# Shaping a helical minibinder for an Arc family protein

A lone tryptophan stands out on the target, an Arc family DNA-binding protein from Enterobacterales. It lies on one helix of the binding site, while another offers leucines flanked by acidic side chains. An 84-residue minibinder meets this surface with two helices of its own.

Target sequence: MARDEPKVNIRLPQELKDKLHALALKNKRSVNAEVVSAIEKAVELPTDDEEFEILKQERDSVNNDFWKNAKITDGVHLDERLKRLDEIAERLEKLTQKPT

Starting binder: SRREELIEDFKRVAAQLIYMLEKLAEEYLSGEGSAERTLSKLERIYKLGKRLKRIAGDPSVDEAFEKIKSVREEAKAEVEKAAQ

Co-folded model of the target and the binder:
Amino acid sequence: MARDEPKVNIRLPQELKDKLHALALKNKRSVNAEVVSAIEKAVELPTDDEEFEILKQERDSVNNDFWKNAKITDGVHLDERLKRLDEIAERLEKLTQKPT
Amino acid sequence: SRREELIEDFKRVAAQLIYMLEKLAEEYLSGEGSAERTLSKLERIYKLGKRLKRIAGDPSVDEAFEKIKSVREEAKAEVEKAAQ
């Protein structure tokens, strides 16, 4: 049979503790479930280098889709793709300007 | 390094931006869309290229960016002349 999961004791500033309890109530689950979900998301977040590679692949995909699937000057498709490329460029710019 | 990758990335994308600029002018000249909308899209593509050049931040991309700039200027002139 499974054993008890390990415990970690942490100290939280009071303001953060209050926000955590409010979030758990909003999401209709226990504080433990809320913390586990947040940690799962945090450890799954890409590092800066991984995010950089992801953004490059996304931009390449948008550009390649341009060549394959739509008339370039179809206004809705062009506008959507330019917006997406600009959003990706903004995220790339922020990665290159993060403080050390 | 990220900068070396951004430089290579810019060079790859520049060819695509140049193609888009040329194609927008060609499609307008074949009777599609309005001059105002076409000129606006030429400007948006140029600004994206300028932003990507800034992100690369290295003189080695200047030649490719100048090509984007010159193609945009040619496309703009063609559209404006045809719209007279």

All structures and effects on binding described here are computed, not measured. Each step mutates the baseline, the best binder so far, and mutations carry forward only when they improve on it.

## Helix 1 and the surface around the target's W67

Step 1 mutates Y to F at position 28, where the tyrosine has no consistent partner. The mutation is predicted to be neutral. The variant cannot be placed reliably, but the hydroxyl appears dispensable.

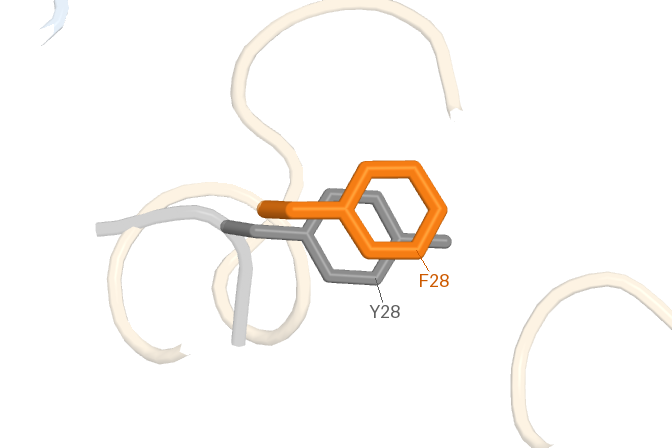
Y to F at position 28, with the old side chain gray and the new one orange; target residues, blue in close-ups, are too distant to appear. Dashes in these pictures mark polar contacts in a single prediction; the discussion ignores those that don't recur across predictions.

Step 2 combines E to R at position 5 with M to D at position 20. The glutamate pairs with target K56 near the like-charged E53, and the methionine rests against target F66 and I72. Predicted affinity is essentially unchanged. The binder shifts: its R5 finds no lasting partner, while its D20 forms a salt bridge with target R59. Gains and losses may cancel.

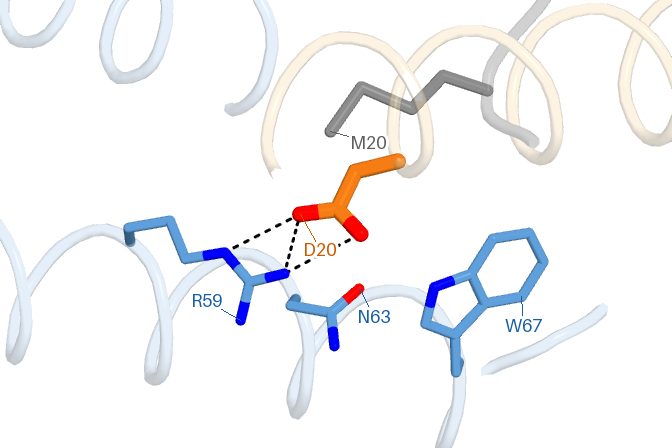
M to D at position 20 near target R59, N63 and W67, with the old binder overlaid on the new pose.

Step 3 mutates E to A at position 5, removing the charge beside target E53 and K56. The effect is computed to be neutral. No dependable pose emerges, though losing an attraction and a repulsion together could explain the result.

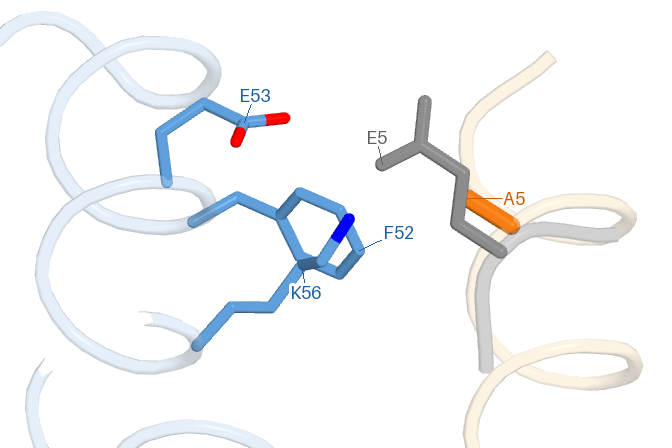
E to A at position 5, with target F52, E53 and K56.

Step 4 changes Q to I at position 16 and L to F at position 48. The glutamine hydrogen-bonds to target N63 and touches W67; the leucine, on helix 2, meets target L85. Predicted affinity decreases, and the pose is uncertain. Either the lost polar group or the added bulk could be responsible.

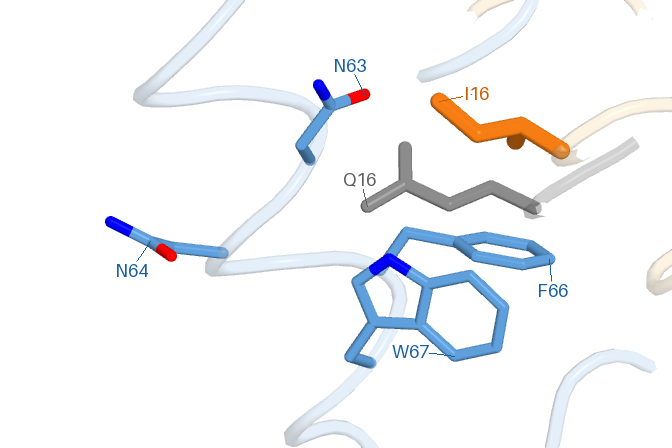
Q to I at position 16, with target N63, N64, F66 and W67.

Step 5 mutates E to N at position 27, where glutamate touches target K71 and hydrogen-bonds to the side chain and backbone of target T73. This is predicted to be neutral. Asparagine keeps the side-chain hydrogen bond, which may suffice.

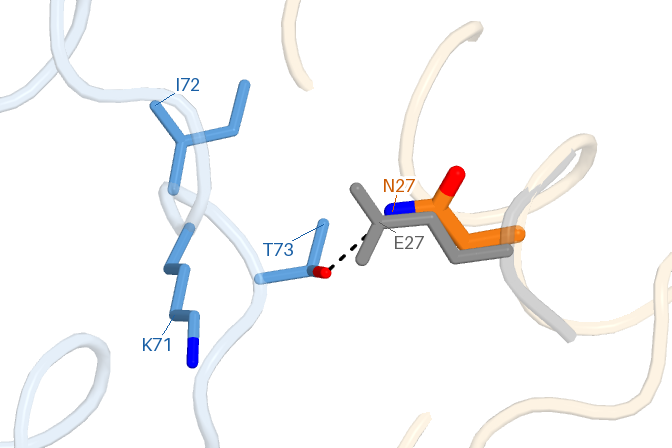
E to N at position 27, with target K71, I72 and T73.

Step 6 pairs Y to F at position 19 with I to W at position 45. The tyrosine lies against target W67 and I72, the isoleucine against target L82. Predicted affinity holds level. In a shifted pose, the new tryptophan spans target F66, L82 and L85, but binder F19 disengages, perhaps offsetting that packing.

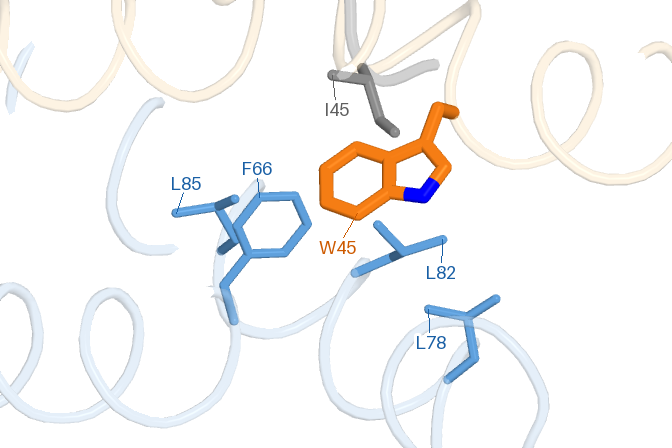
I to W at position 45, with target F66, L78, L82 and L85.

Step 7 makes Y to F at position 19 alone, altering the ring beside target W67 and I72. The mutation is computed to be neutral. Phenylalanine retains both partners, suggesting that the hydroxyl contributes little.

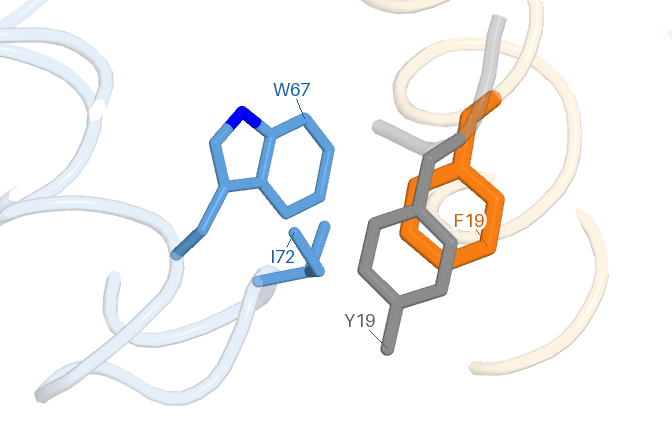
Y to F at position 19, with target W67 and I72.

Step 8 mutates Y to N at position 19 and M to E at position 20, replacing residues that together cover target F66, W67 and I72. The pair is predicted to be deleterious. The pose is unresolved, but stripping hydrophobic surface from adjacent positions is a plausible cause.

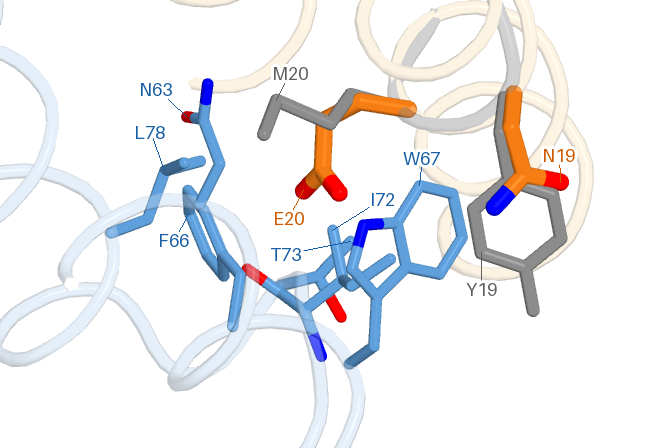
Y to N at position 19 and M to E at position 20, overlaid on the earlier pose near target F66, W67 and I72.

Step 9 introduces Y to D at position 19 and L to P at position 52. The tyrosine contacts target W67 and I72, whereas the leucine only grazes target A89. The result is computed to be unfavorable, with no reliable placement. Proline may disrupt helix 2, although its effect cannot be separated from the aspartate's.

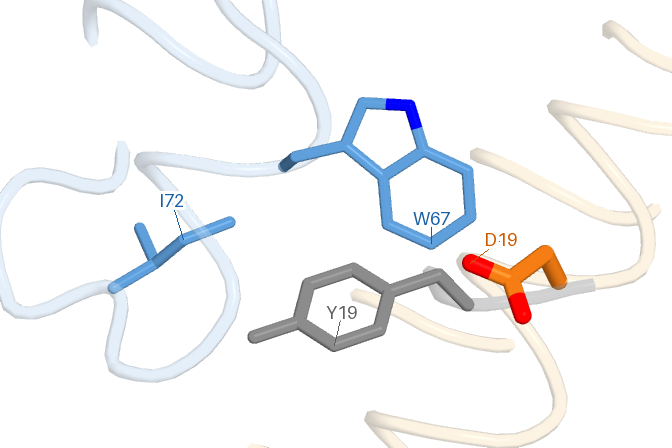
Y to D at position 19, with target W67 and I72.

## The target's leucine-rich helix

Step 10 mutates K to L at position 41, where lysine leans on target L78 and forms a salt bridge with target D79. Predicted affinity stays about the same. The geometry is uncertain, but the charge seems inessential.

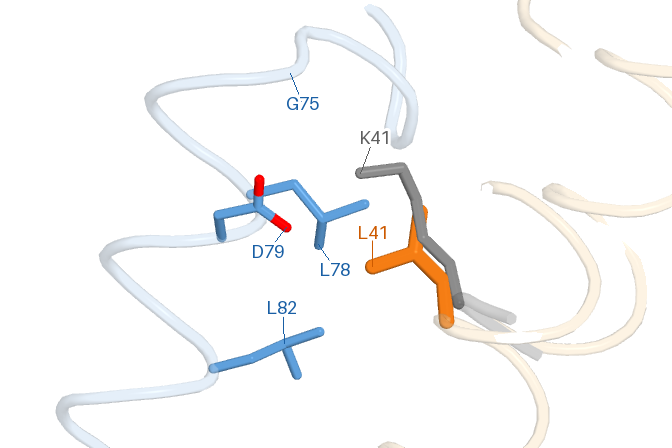
K to L at position 41, with target G75, L78, D79 and L82.

Step 11 combines Y to I at position 19, beside target W67 and I72, with K to L at position 41, beside target L78 and D79. The combination is predicted to be neutral. Although no clear pose results, position 19 apparently does not require a ring.

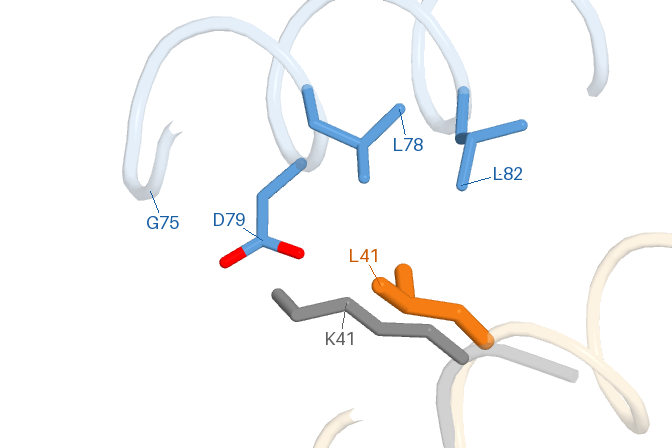
K to L at position 41 in the double mutant, with target G75, L78, D79 and L82.

Step 12 changes F to N at position 10 and Y to F at position 28. Neither original residue engages the target consistently. Predicted affinity increases, and this variant becomes the baseline. Binder N10 now touches target L92, and binder F28 settles against target L78 and L82. Since the position 28 mutation is neutral alone, the asparagine probably matters, either independently or in partnership with it.

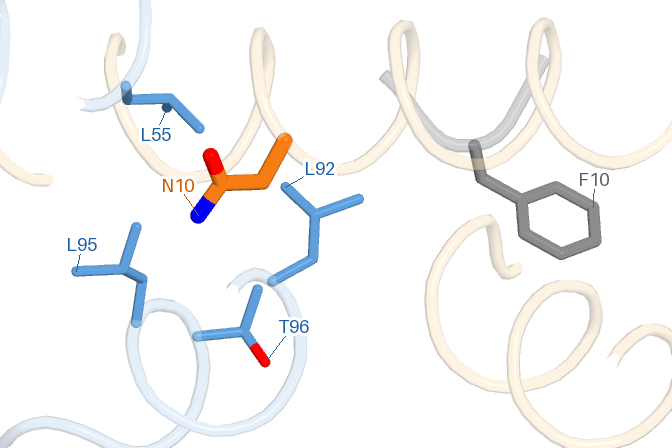
F to N at position 10 near target L55, L92, L95 and T96, with the old binder overlaid on the new pose.

Step 13 mutates N to Q at position 10 and L to W at position 24. The asparagine contacts target L92, and the leucine sits among target L78, R81 and L82. The pair is computed to be unfavorable. Both side chains grow, so crowding is possible, but there is no trustworthy pose to confirm it.

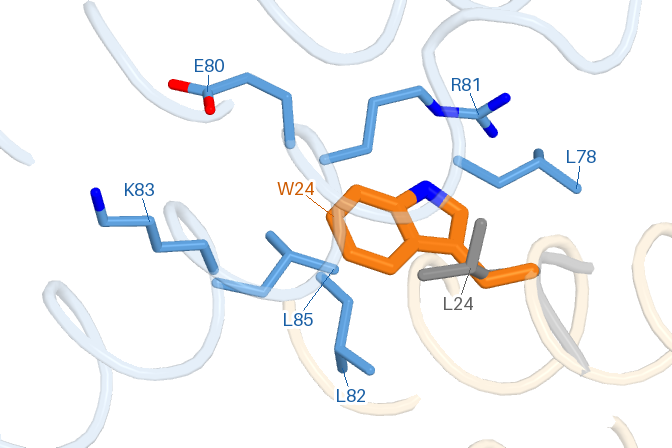
L to W at position 24, overlaid on the earlier pose near target L78, R81, L82 and L85.

Step 14 makes I to S at position 45 and R to E at position 51. The isoleucine meets target L82, while the arginine forms salt bridges with target D86, E90 and E93. Predicted affinity decreases, leaving the pose undefined. Lost hydrophobic packing and repulsion from the acidic patch could both contribute.

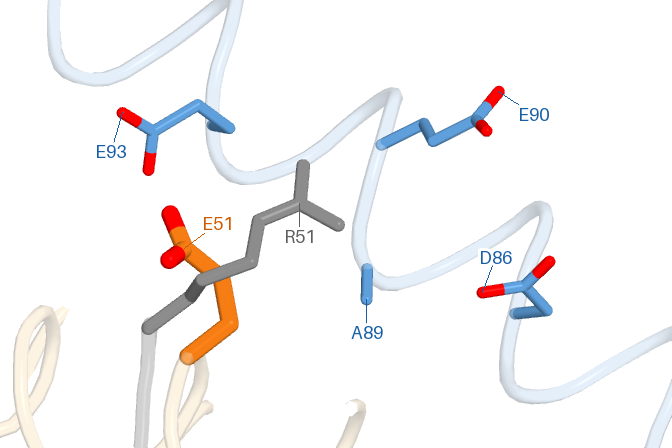
R to E at position 51, with target D86, A89, E90 and E93.

## The target's aromatic patch and acidic flanks

Step 15 mutates M to R at position 20, where the baseline's methionine now contacts target F66 and L85. The mutation is predicted to be beneficial and joins the baseline. Arginine lies against target W67 as the binder shifts; binder R2 trades target D49 for E53, and binder R3 hydrogen-bonds to the backbone of target L95. A positive side chain can interact favorably with a tryptophan ring, as the acids tried here cannot, though the repositioning may matter as much.

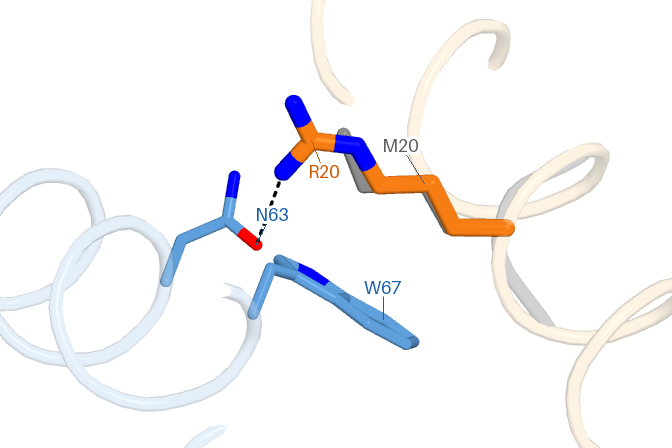
M to R at position 20 near target N63 and W67, with the old binder overlaid on the new pose.

Step 16 combines L to N at position 17 with K to I at position 41. The leucine touches target W67, and the lysine touches target L78. The result is computed to be favorable, so both mutations carry forward. Asparagine hydrogen-bonds to target N63 and W67, isoleucine fits against target L78 and D79, and binder R37 reaches target G75. The gain may come from the hydrogen bonds, the packing or both.

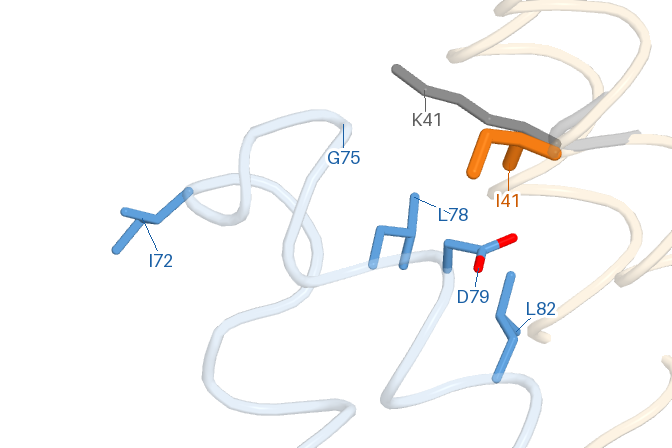
K to I at position 41, with target I72, G75, L78, D79 and L82.

Step 17 changes R to H at position 2 and I to Y at position 45, whose original residues pair with target E53 and contact target L82, respectively. Predicted affinity decreases. Histidine only brushes E53, while tyrosine still meets L82, but nearby binder R37 and I41 lose their packing against target G75 and D79. The missing salt bridge or the bulkier ring could account for the decline.

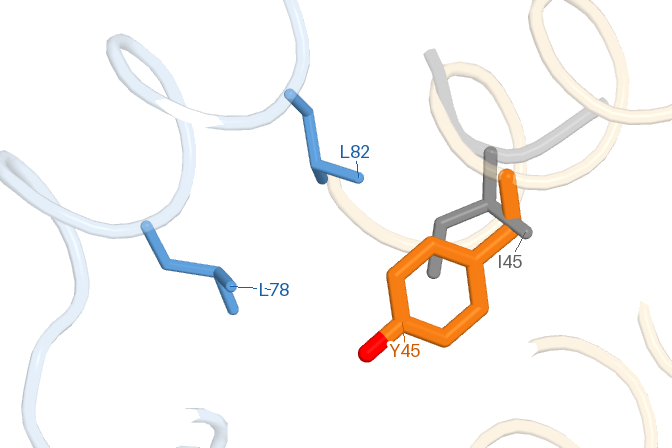
I to Y at position 45, with target L78 and L82.

Step 18 mutates R to K at position 51, where arginine bridges target D86 and E93 and lies across A89 and E90. The mutation is predicted to be deleterious. Lysine pairs with target D86 and E90 but loses E93. Charge alone seems insufficient; arginine's longer reach and broad guanidinium group probably span this patch better.

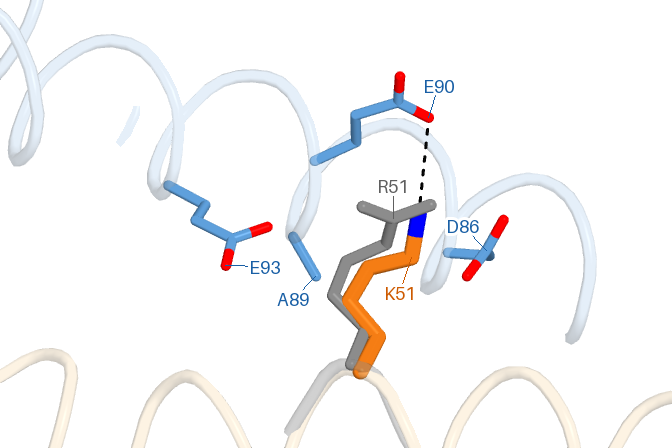
R to K at position 51, with target D86, A89, E90 and E93.

Step 19 makes N to L at position 10 and R to E at position 51. The asparagine now hydrogen-bonds to target R59 and touches L92, while the arginine bridges target D86 and E93. Predicted affinity decreases sharply, and no reliable pose remains. Charge repulsion, perhaps compounded by the lost hydrogen bond, is a likely cause.

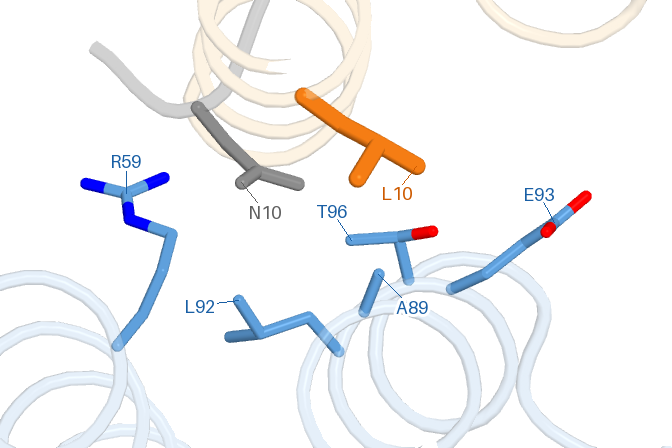
N to L at position 10, with target R59, A89, L92, E93 and T96.

## The whole interface

The best design is the baseline from step 16, with a predicted affinity far above that of the starting binder. It carries F to N at position 10, L to N at 17, M to R at 20, Y to F at 28 and K to I at 41, and its interface is modelled with confidence.

Final binder: SRREELIEDNKRVAAQNIYRLEKLAEEFLSGEGSAERTLSILERIYKLGKRLKRIAGDPSVDEAFEKIKSVREEAKAEVEKAAQ

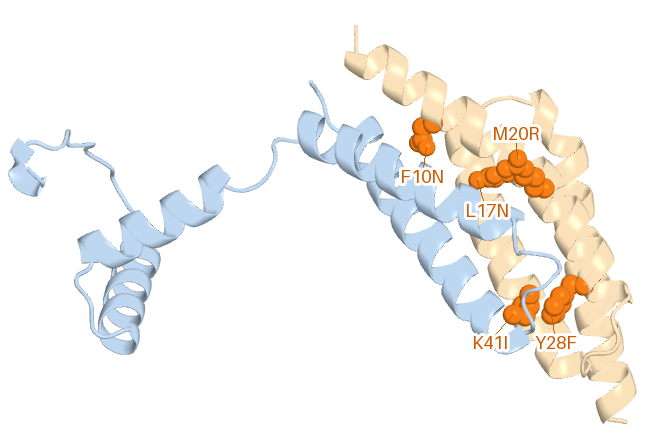
The final complex, with the target pale blue, the binder pale orange and the mutated side chains as orange spheres.

Along binder helix 1, the predictions favor compact polar residues and a cation: N10 facing target R59, N17 bonding to target N63 and W67, and R20 lying against that tryptophan. Of the retained mutations, only the arginine shows a benefit by itself. Binder L21 and L24 also cover the tryptophan, while hydrophobic side chains at binder positions 28, 41, 45 and 48 meet the target's L78, L82 and L85.

The target's acidic flanks favor basic partners, most clearly arginine at binder position 51, with binder R2, R44, K47 and R54 supplying further salt bridges. The predictions argue against even lysine at position 51. Less certainly, since these mutations come in pairs, they also discourage an acid there, proline in helix 2, enlarging positions 10 and 24 together, and replacing the hydrophobic pair at 19 and 20 with polar and acidic residues.